Designing a minibinder against an HTH-type transcriptional regulator

The target was an HTH-type transcriptional regulator MT1864/Rv1816-like C-terminal domain-containing protein from Amnimonas aquatica, possibly just one domain of it.

Target sequence: MDRAYTAPVSPVEQLQAAAAEYLKFYLDYPDYFRLLAFPPEQARNAASVEMNAQIARRVDEQNERMVNALRTGMDAGLIRPADPRELATALWASWNGMISLGWRNDSLRRDPESLRKLIELATGVISAGLLLPETRAR

The site was mostly helical. There the target offered aromatic Phe25, Tyr29 and Tyr32, nonpolar Leu35, Leu36 and Met51, and charged Asp28, Asp31 and Arg58, with Pro40 and Asn45 in a loop.

The binder had 88 residues and began without a reliably predicted binding mode.

Starting sequence: SEPREILKRFLKKDPLSPAFSGDEPVDEALRALLEALRAAEDGEPDDDEVRAAAEDLSEPAEGLKSMDENLPLQIFFIAVQAELAETR

Computed backbone of the complex, before any changes:
Amino acid sequence: MDRAYTAPVSPVEQLQAAAAEYLKFYLDYPDYFRLLAFPPEQARNAASVEMNAQIARRVDEQNERMVNALRTGMDAGLIRPADPRELATALWASWNGMISLGWRNDSLRRDPESLRKLIELATGVISAGLLLPETRAR
Amino acid sequence: SEPREILKRFLKKDPLSPAFSGDEPVDEALRALLEALRAAEDGEPDDDEVRAAAEDLSEPAEGLKSMDENLPLQIFFIAVQAELAETR
Repeated sequence: MDRAYTAPVSPVEQLQAAAAEYLKFYLDYPDYFRLLAFPPEQARNAASVEMNAQIARRVDEQNERMVNALRTGMDAGLIRPADPRELATALWASWNGMISLGWRNDSLRRDPESLRKLIELATGVISAGLLLPETRAR
Repeated sequence: SEPREILKRFLKKDPLSPAFSGDEPVDEALRALLEALRAAEDGEPDDDEVRAAAEDLSEPAEGLKSMDENLPLQIFFIAVQAELAETR
């Protein structure tokens, strides 16, 4: 994809790109995604506890781009002041919930295109709520 | 074990997926691990065989240049290390 036509990008565009990349991870590697996003509720031994902790650390490392983009937008006065890590966590958790619809066994299941549209919609609404009135005025 | 069950799931669906394909030593070690896990499928797994196969995988996987760029591969390797810690 030629990124020369999308730079510089707004905070909304950055969050939409991050959401799309996260959805692609699920679509390409659903079993790995489920372990990452919904680890087993009960770890049975020290090895399993350590495994889950290491996976969580990798997730945090992968999410740093979103945290940094949010921090940059706040420093630039484009989005509302908040804890950028808390905000990134809320977005990440929201994406996990929406993506989990992809493996339901009932009529609420969402196929990949439906997931993409849902995630784009939700990310857009959340992103719009983050913008300062001056940024989205007019 | 929990790590072992996770590895079985990963290897059953697509053990030679794009995340791992193209590296002959890694592919061979993956096949050996799958064979060891299958042999244990109907009863208690042979911990020595699973550990040996997981150890054989660790050395080739550490040399894989795409490790830092491939989250699925990182997660798989984390599960292999947990299995090694569990089986000693």

All structures and binding effects here were computed, not measured in a laboratory. Each mutant was made from, and compared with, the best design so far, called the parent. Changes were always in the binder, and target residues are identified as such.

1. For Arg9→His + Lys13→Leu + Phe76→Trp, the takeaway was that predicted binding deteriorated. The changes lay in helices 1, 2 and 5. Neither design could be placed reliably on the target, so contacts offered no explanation, and the starting design remained the parent.

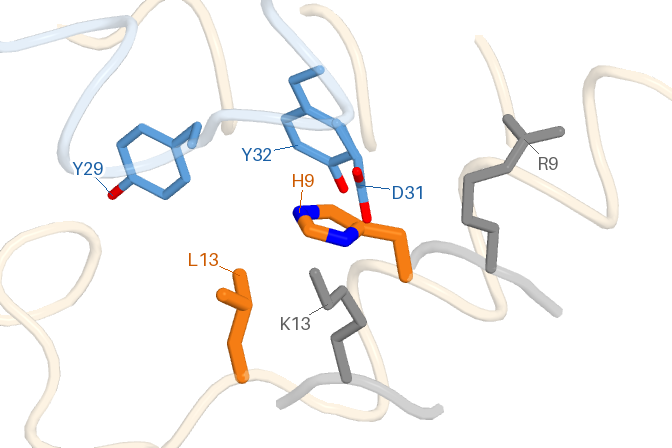
Arg9→His and Lys13→Leu, with old side chains gray, new ones orange, and target Tyr29, Asp31 and Tyr32 blue. In every panel, a dashed line is a polar contact in that particular model; some don't hold up in repeat predictions, and the text doesn't count them.

2. Carrying Phe10→Leu, the modelled complex appeared more stable than the parent's. The binder now had a defined position, with Leu10 in helix 1 resting against target Asp31 and Tyr32. A smaller nonpolar side chain may have fitted there more easily than a rigid ring. This mutant became the parent.

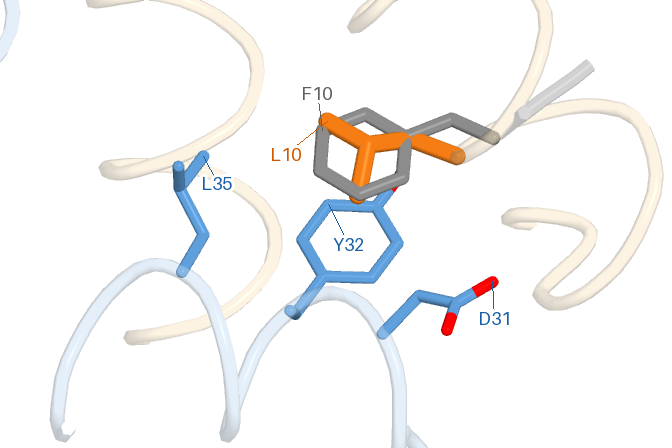
Phe10→Leu with target Asp31, Tyr32 and Leu35.

3. With Leu16→Val + Glu69→Leu + Glu86→Asp, the binder was improved in predicted binding. Neither Val16 nor Leu69 touched the target consistently. The shorter Asp86, in the terminal loop, stayed against target Ala47 but lost a hydrogen bond to target Asn45. Elsewhere, binder Lys13 and Pro15 gained contact with target Asp28 and Tyr29 respectively, while binder Ala82 left target Ala47. No single change clearly explained the gain, and all three were kept.

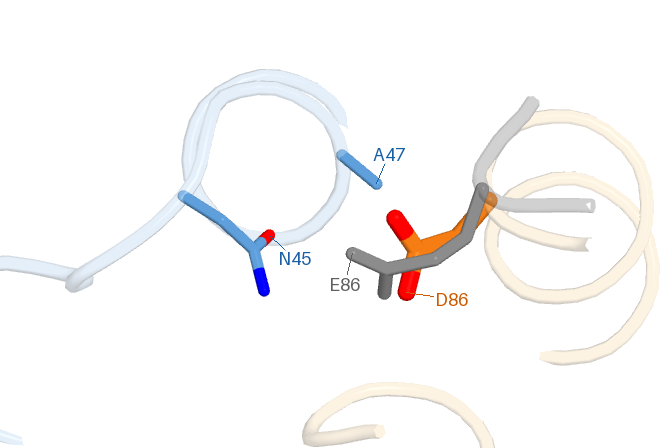
Glu86→Asp with target Asn45 and Ala47.

4. Applied to this parent, Pro15→Asn + Ala19→Leu + Pro72→Ala was predicted to be highly beneficial. In helix 2, Asn15 hydrogen-bonded to target Asp31 and made a backbone hydrogen bond with target Tyr32, which Leu19 now also touched. In helix 5, Ala72 kept target Tyr29 and Tyr32 but gave up Phe25. Binder Leu10 and Lys13 each lost a hydrogen bond. Removing prolines may have steadied the helices as well, though the credit could not be divided. All three changes went forward.

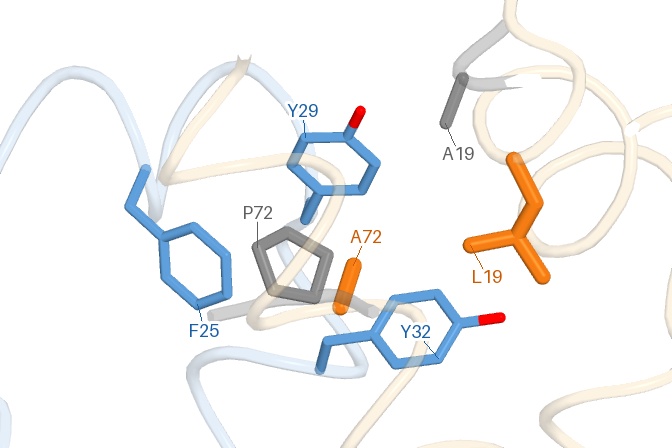
Pro72→Ala and Ala19→Leu with target Phe25, Tyr29 and Tyr32.

5. Asp68→Asn roughly matched the parent in predicted binding. Asp68, in helix 5, had lain against target Phe25 and Tyr29, near the like charge of target Asp28. The neutral amide removed that repulsion and hydrogen-bonded to the backbone of target Glu21, but lost the tyrosine contact. Gains and losses perhaps cancelled, and the parent stayed.

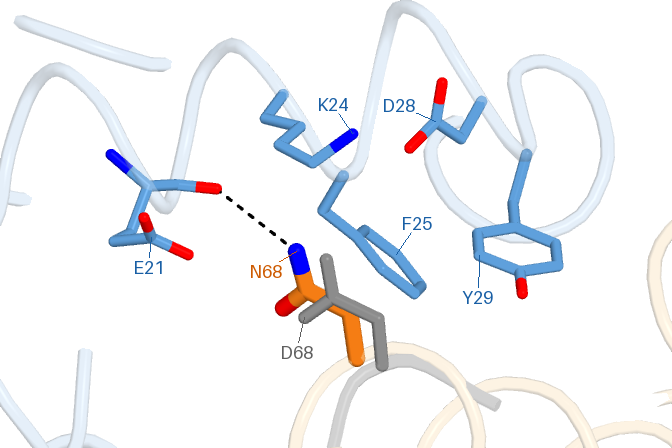
Asp68→Asn with target Glu21, Phe25, Asp28 and Tyr29.

6. Ile6→Val + Leu10→Val + Leu69→Arg versus the parent gave a large predicted advantage to the parent. In helix 1, Val6 no longer reached target Pro40, nor Val10 target Asp31, and binder Gln74 lost its hydrogen bond to target Arg58. Position 69 only grazed target Tyr29 either way. Shortening two interface side chains together probably loosened the fit, and the set was dropped.

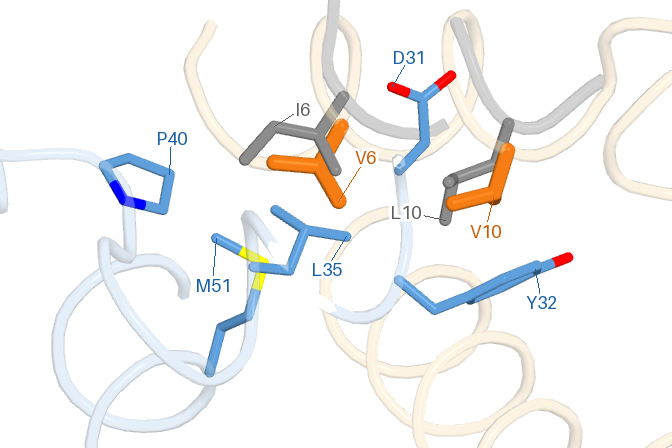
Ile6→Val and Leu10→Val with target Asp31, Tyr32, Leu35, Pro40 and Met51.

7. For Glu2→Phe + Asn15→Lys + Leu71→Asp, the prediction was that binding deteriorated sharply. Phe2 could not keep the hydrogen bond to target Ser48. Lys15 formed a salt bridge with target Asp31, and Asp71 one with target Arg58, but binder Pro18 and Gln74 lost hydrogen bonds. The new ion pairs may not have repaid the cost of putting a charge against target Phe25, where Leu71 had been. The parent was retained.

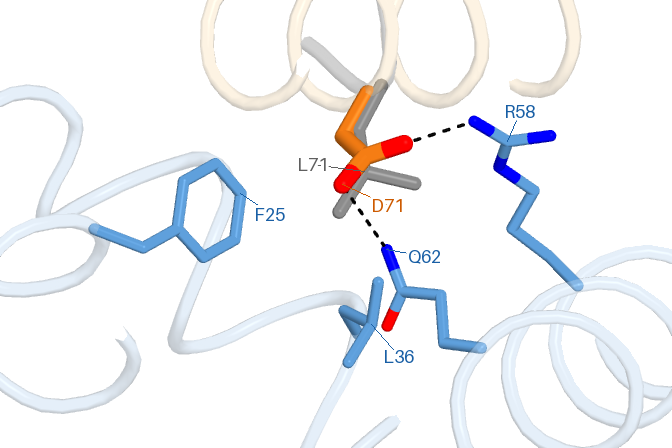
Leu71→Asp with target Phe25, Leu36, Arg58 and Gln62.

8. Carrying Arg9→Glu + Phe76→Arg + Ala85→Leu, the modelled complex appeared far less stable. In the parent, Arg9 lay against target Asp31 and Phe76 against target Tyr32, while Ala85 hardly met the target. The mutant had no dependable placement and was set aside. An acid facing an acid, and a charge replacing an aromatic contact, were both plausible causes.

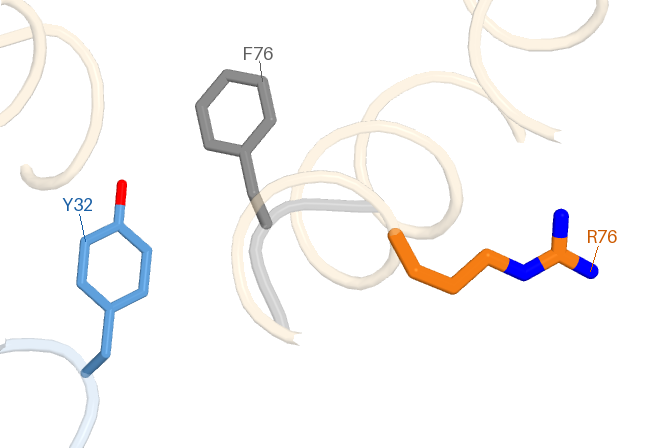
Phe76→Arg laid onto the parent's pose, with target Tyr32.

9. With Ser58→Gln + Gln74→Asp + Ile75→Leu, the binder was improved in computed binding. In helix 5, Asp74 replaced a hydrogen bond to target Arg58 with a salt bridge. Leu75 kept target Tyr32, Leu35 and Leu36 and added Phe25, although binder Leu71 lost target Gln62. Position 58 of the binder made no lasting contact. Charge pairing and fuller nonpolar packing could each have helped, and this mutant became the parent.

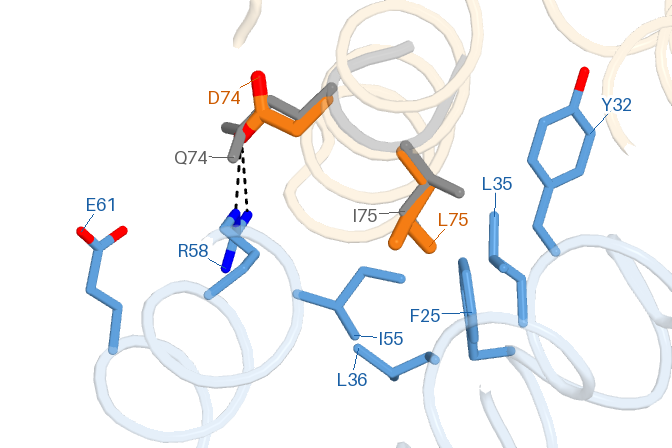
Ile75→Leu and Gln74→Asp with target Phe25, Tyr32, Leu35, Leu36 and Arg58.

10. Ile6→Gln + Pro18→Ala + Ala52→Arg was predicted to be about neutral for binding. Gln6 held on to target Leu35 and Pro40 but not Met51. Ala18 still touched target Tyr29, without the backbone hydrogen bond, and position 52 had no regular partner on the target. The lost contacts seemed dispensable in this combination, but the parent stayed.

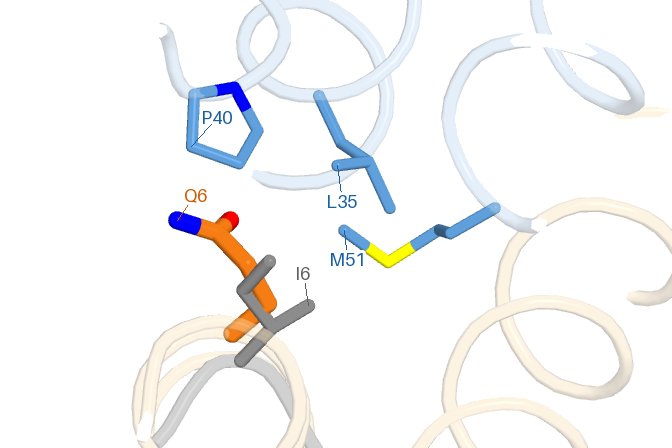
Ile6→Gln with target Leu35, Pro40 and Met51.

11. Pro3→Tyr + Ile6→Leu + Leu75→Trp greatly underperformed the parent in the prediction. Pro3 had only brushed the target, whereas Ile6 lay on a nonpolar patch and Leu75 sat among target Phe25, Tyr32, Leu35 and Leu36. Tryptophan may have been too bulky for that space, but no trustworthy pose emerged to show it. None of the changes was kept.

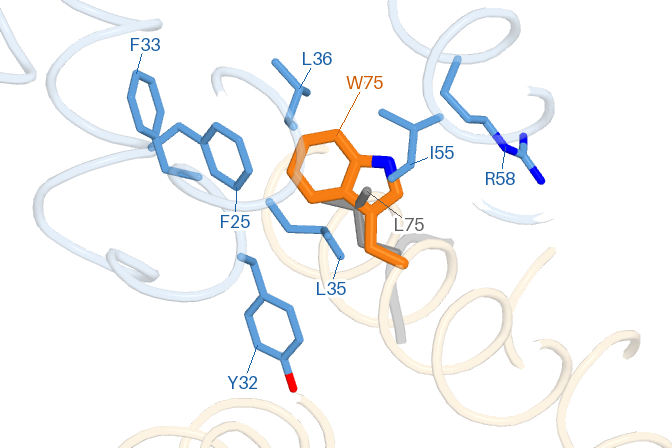
Leu75→Trp with target Phe25, Tyr32, Leu35 and Leu36.

12. Leu10→Trp + Asp68→Arg + Leu71→Asp versus the parent left the predicted advantage heavily with the parent. The mutant found no clear binding mode and was discarded. Leu71 had packed against target Phe25, Leu36 and Arg58, and a second setback involving Asp71 suggested a need for nonpolar character there. Crowding by Trp10 near target Tyr32, or the charge reversal at 68, could also have contributed.

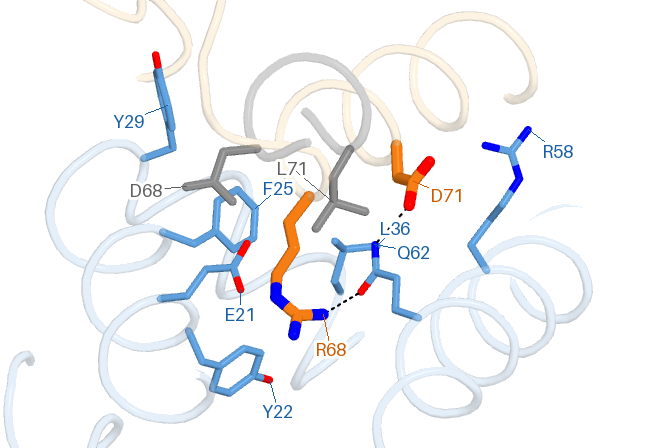
Asp68→Arg and Leu71→Asp with target Phe25, Tyr29, Leu36 and Arg58.

13. For Asn15→Ser + Leu71→Ile + Leu75→Lys, the takeaway was a steep fall in predicted binding. The binder's position became uncertain. In the parent's arrangement, Lys75 would have carried a charge into the target's nonpolar cluster, while serine might have fallen short of target Asp31. The subtler change at 71 could not be judged separately, and the parent stood.

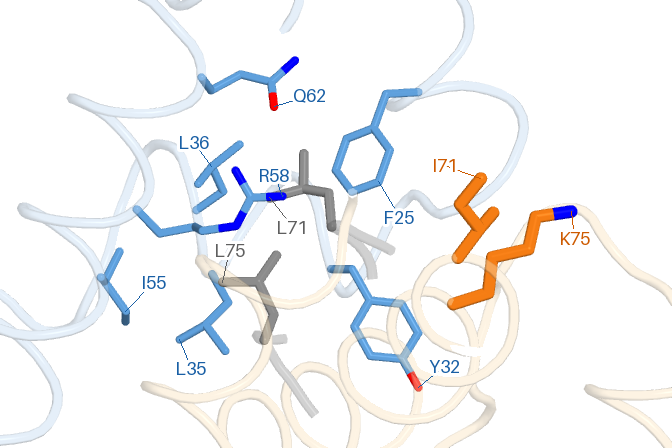
Leu75→Lys and Leu71→Ile laid onto the parent's pose, with target Phe25, Tyr32, Leu35, Leu36 and Arg58.

14. Carrying Phe76→Ile + Gln81→Ala + Asp86→Leu, the computed complex appeared much less stable. In this parent, Phe76 met target Tyr32 and Asp86 hydrogen-bonded to target Asn45, while Gln81 had no consistent contact. Losing the ring or the polar group might have mattered, but the mutant could not be positioned with confidence. It went no further.

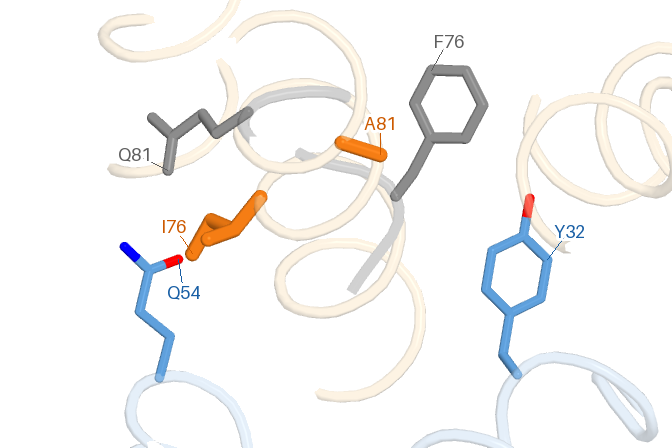
Phe76→Ile and Gln81→Ala laid onto the parent's pose, with target Tyr32 and Gln54.

15. With Ile6→Arg + Ala72→Gly + Asp86→Lys, the binder was severely impaired in predicted binding. No convincing pose remained, so the reasons were conjectural. Arginine would have brought a charge to target Leu35, Pro40 and Met51. Glycine removed the methyl group beside target Tyr29 and Tyr32 and may have loosened helix 5, while lysine reversed the charge near target Asn45. The parent was kept.

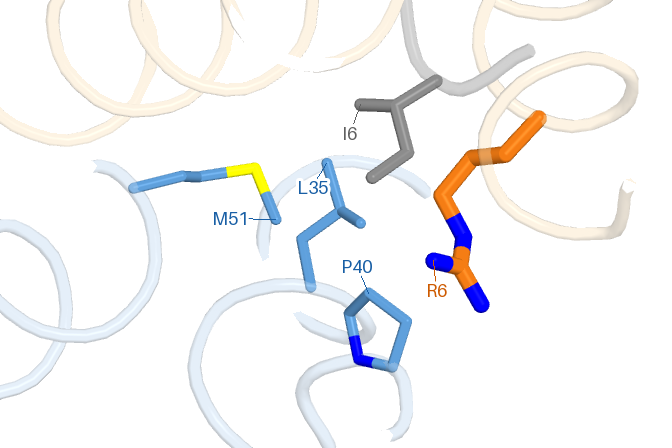
Ile6→Arg with target Leu35, Pro40 and Met51.

16. Asn15→Phe + Ala72→Met + Asp86→Trp was predicted to be strongly detrimental. Phe15 kept its packing but lost the hydrogen bond to target Asp31, and Trp86 merely skimmed target Asn45 and Ala47. Met72 gained target Phe25, yet binder Ile6 came away from target Leu35 and Pro40, and binder Arg9 from target Asp31. The added bulk may have displaced helix 1, and the set was rejected.

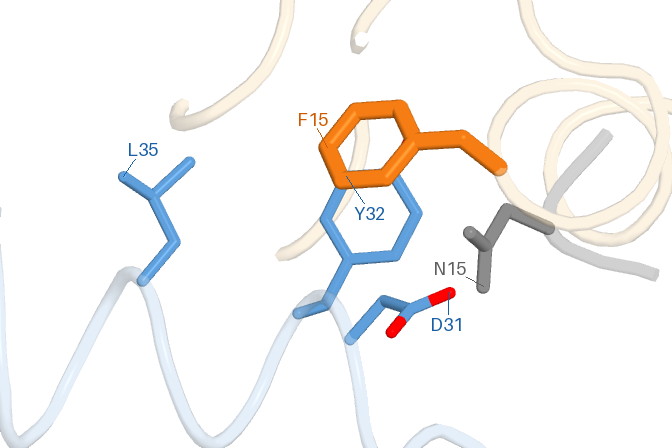
Asn15→Phe with target Asp31, Tyr32 and Leu35.

17. Pro18→Ala on its own essentially matched the parent in computed binding. As in mutant 10, this helix 2 residue stayed against target Tyr29 but lost the backbone hydrogen bond, suggesting that the bond contributed little. The parent kept its proline.

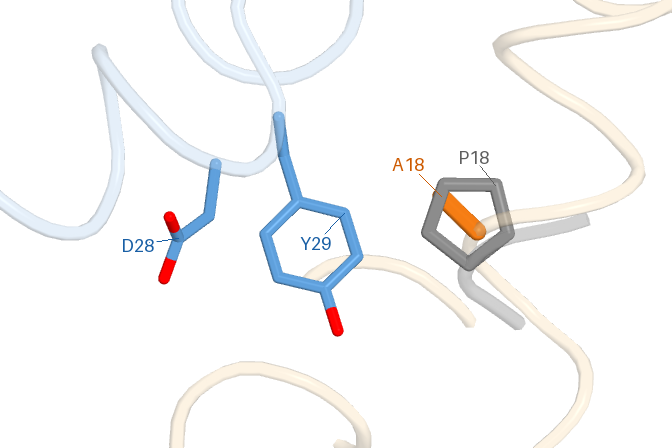
Pro18→Ala with target Asp28 and Tyr29.

18. Ile6→His versus the parent gave the predicted advantage to the parent. Histidine retained target Leu35 and Pro40 but lost Met51. Glutamine had lost the same contact in mutant 10 at no net cost, so that loss alone did not explain the result. Perhaps the rigid polar ring adapted less well than a flexible chain. Ile6 stayed.

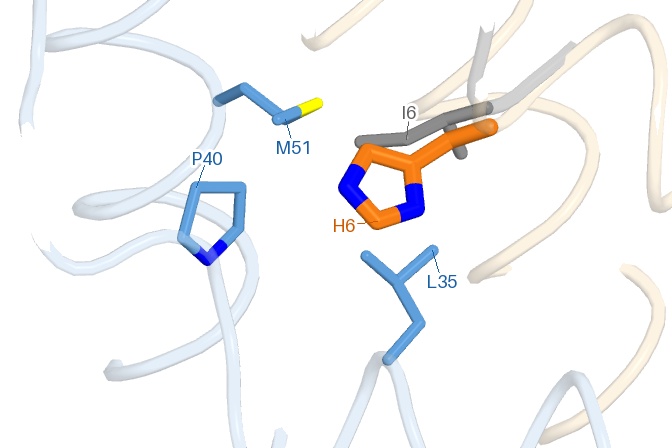
Ile6→His with target Leu35, Pro40 and Met51.

The best design overall was mutant 9, which had a confidently modelled interface and was predicted to bind far better than the start. It carried Phe10→Leu + Pro15→Asn + Leu16→Val + Ala19→Leu + Ser58→Gln + Glu69→Leu + Pro72→Ala + Gln74→Asp + Ile75→Leu + Glu86→Asp.

Final sequence: SEPREILKRLLKKDNVSPLFSGDEPVDEALRALLEALRAAEDGEPDDDEVRAAAEDLQEPAEGLKSMDLNLALDLFFIAVQAELADTR

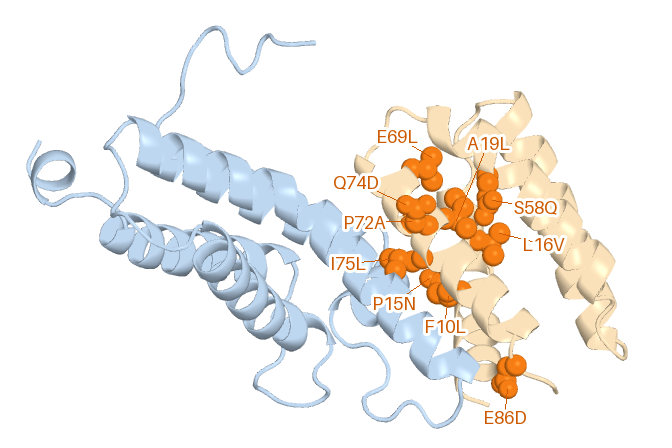
The whole final complex, with the target pale blue, the binder pale orange, and side chains that differ from the start as orange spheres.

So what did this target want? The predictions favored a nonpolar core on binder helix 5: leucines at 71 and 75 against target Phe25 and Leu36, a small Ala72 beside the target's tyrosines, and aromatic Phe76 on target Tyr32. Binder Ile78 and Ala82 extended this surface to target Met51. From helices 1 and 2, they favored medium aliphatic side chains, with Ile6 on target Leu35, Pro40 and Met51, and Leu10 and Leu19 on target Tyr32. Of all the gains, only that from Leu10 was isolated.

Around the core, the favored design paired polar groups: binder Asn15 with target Asp31, binder Asp74 with target Arg58, binder Asp86 with target Asn45, and binder Glu2 with target Ser48. Alanine at 18 and asparagine at 68 were tolerated. The predictions disfavored histidine at 6, as well as combinations that put charge or extra bulk into the core, shortened its side chains, or replaced those polar partners with nonpolar ones. Since most changes came in groups, these warnings applied more firmly to the combinations than to any one residue.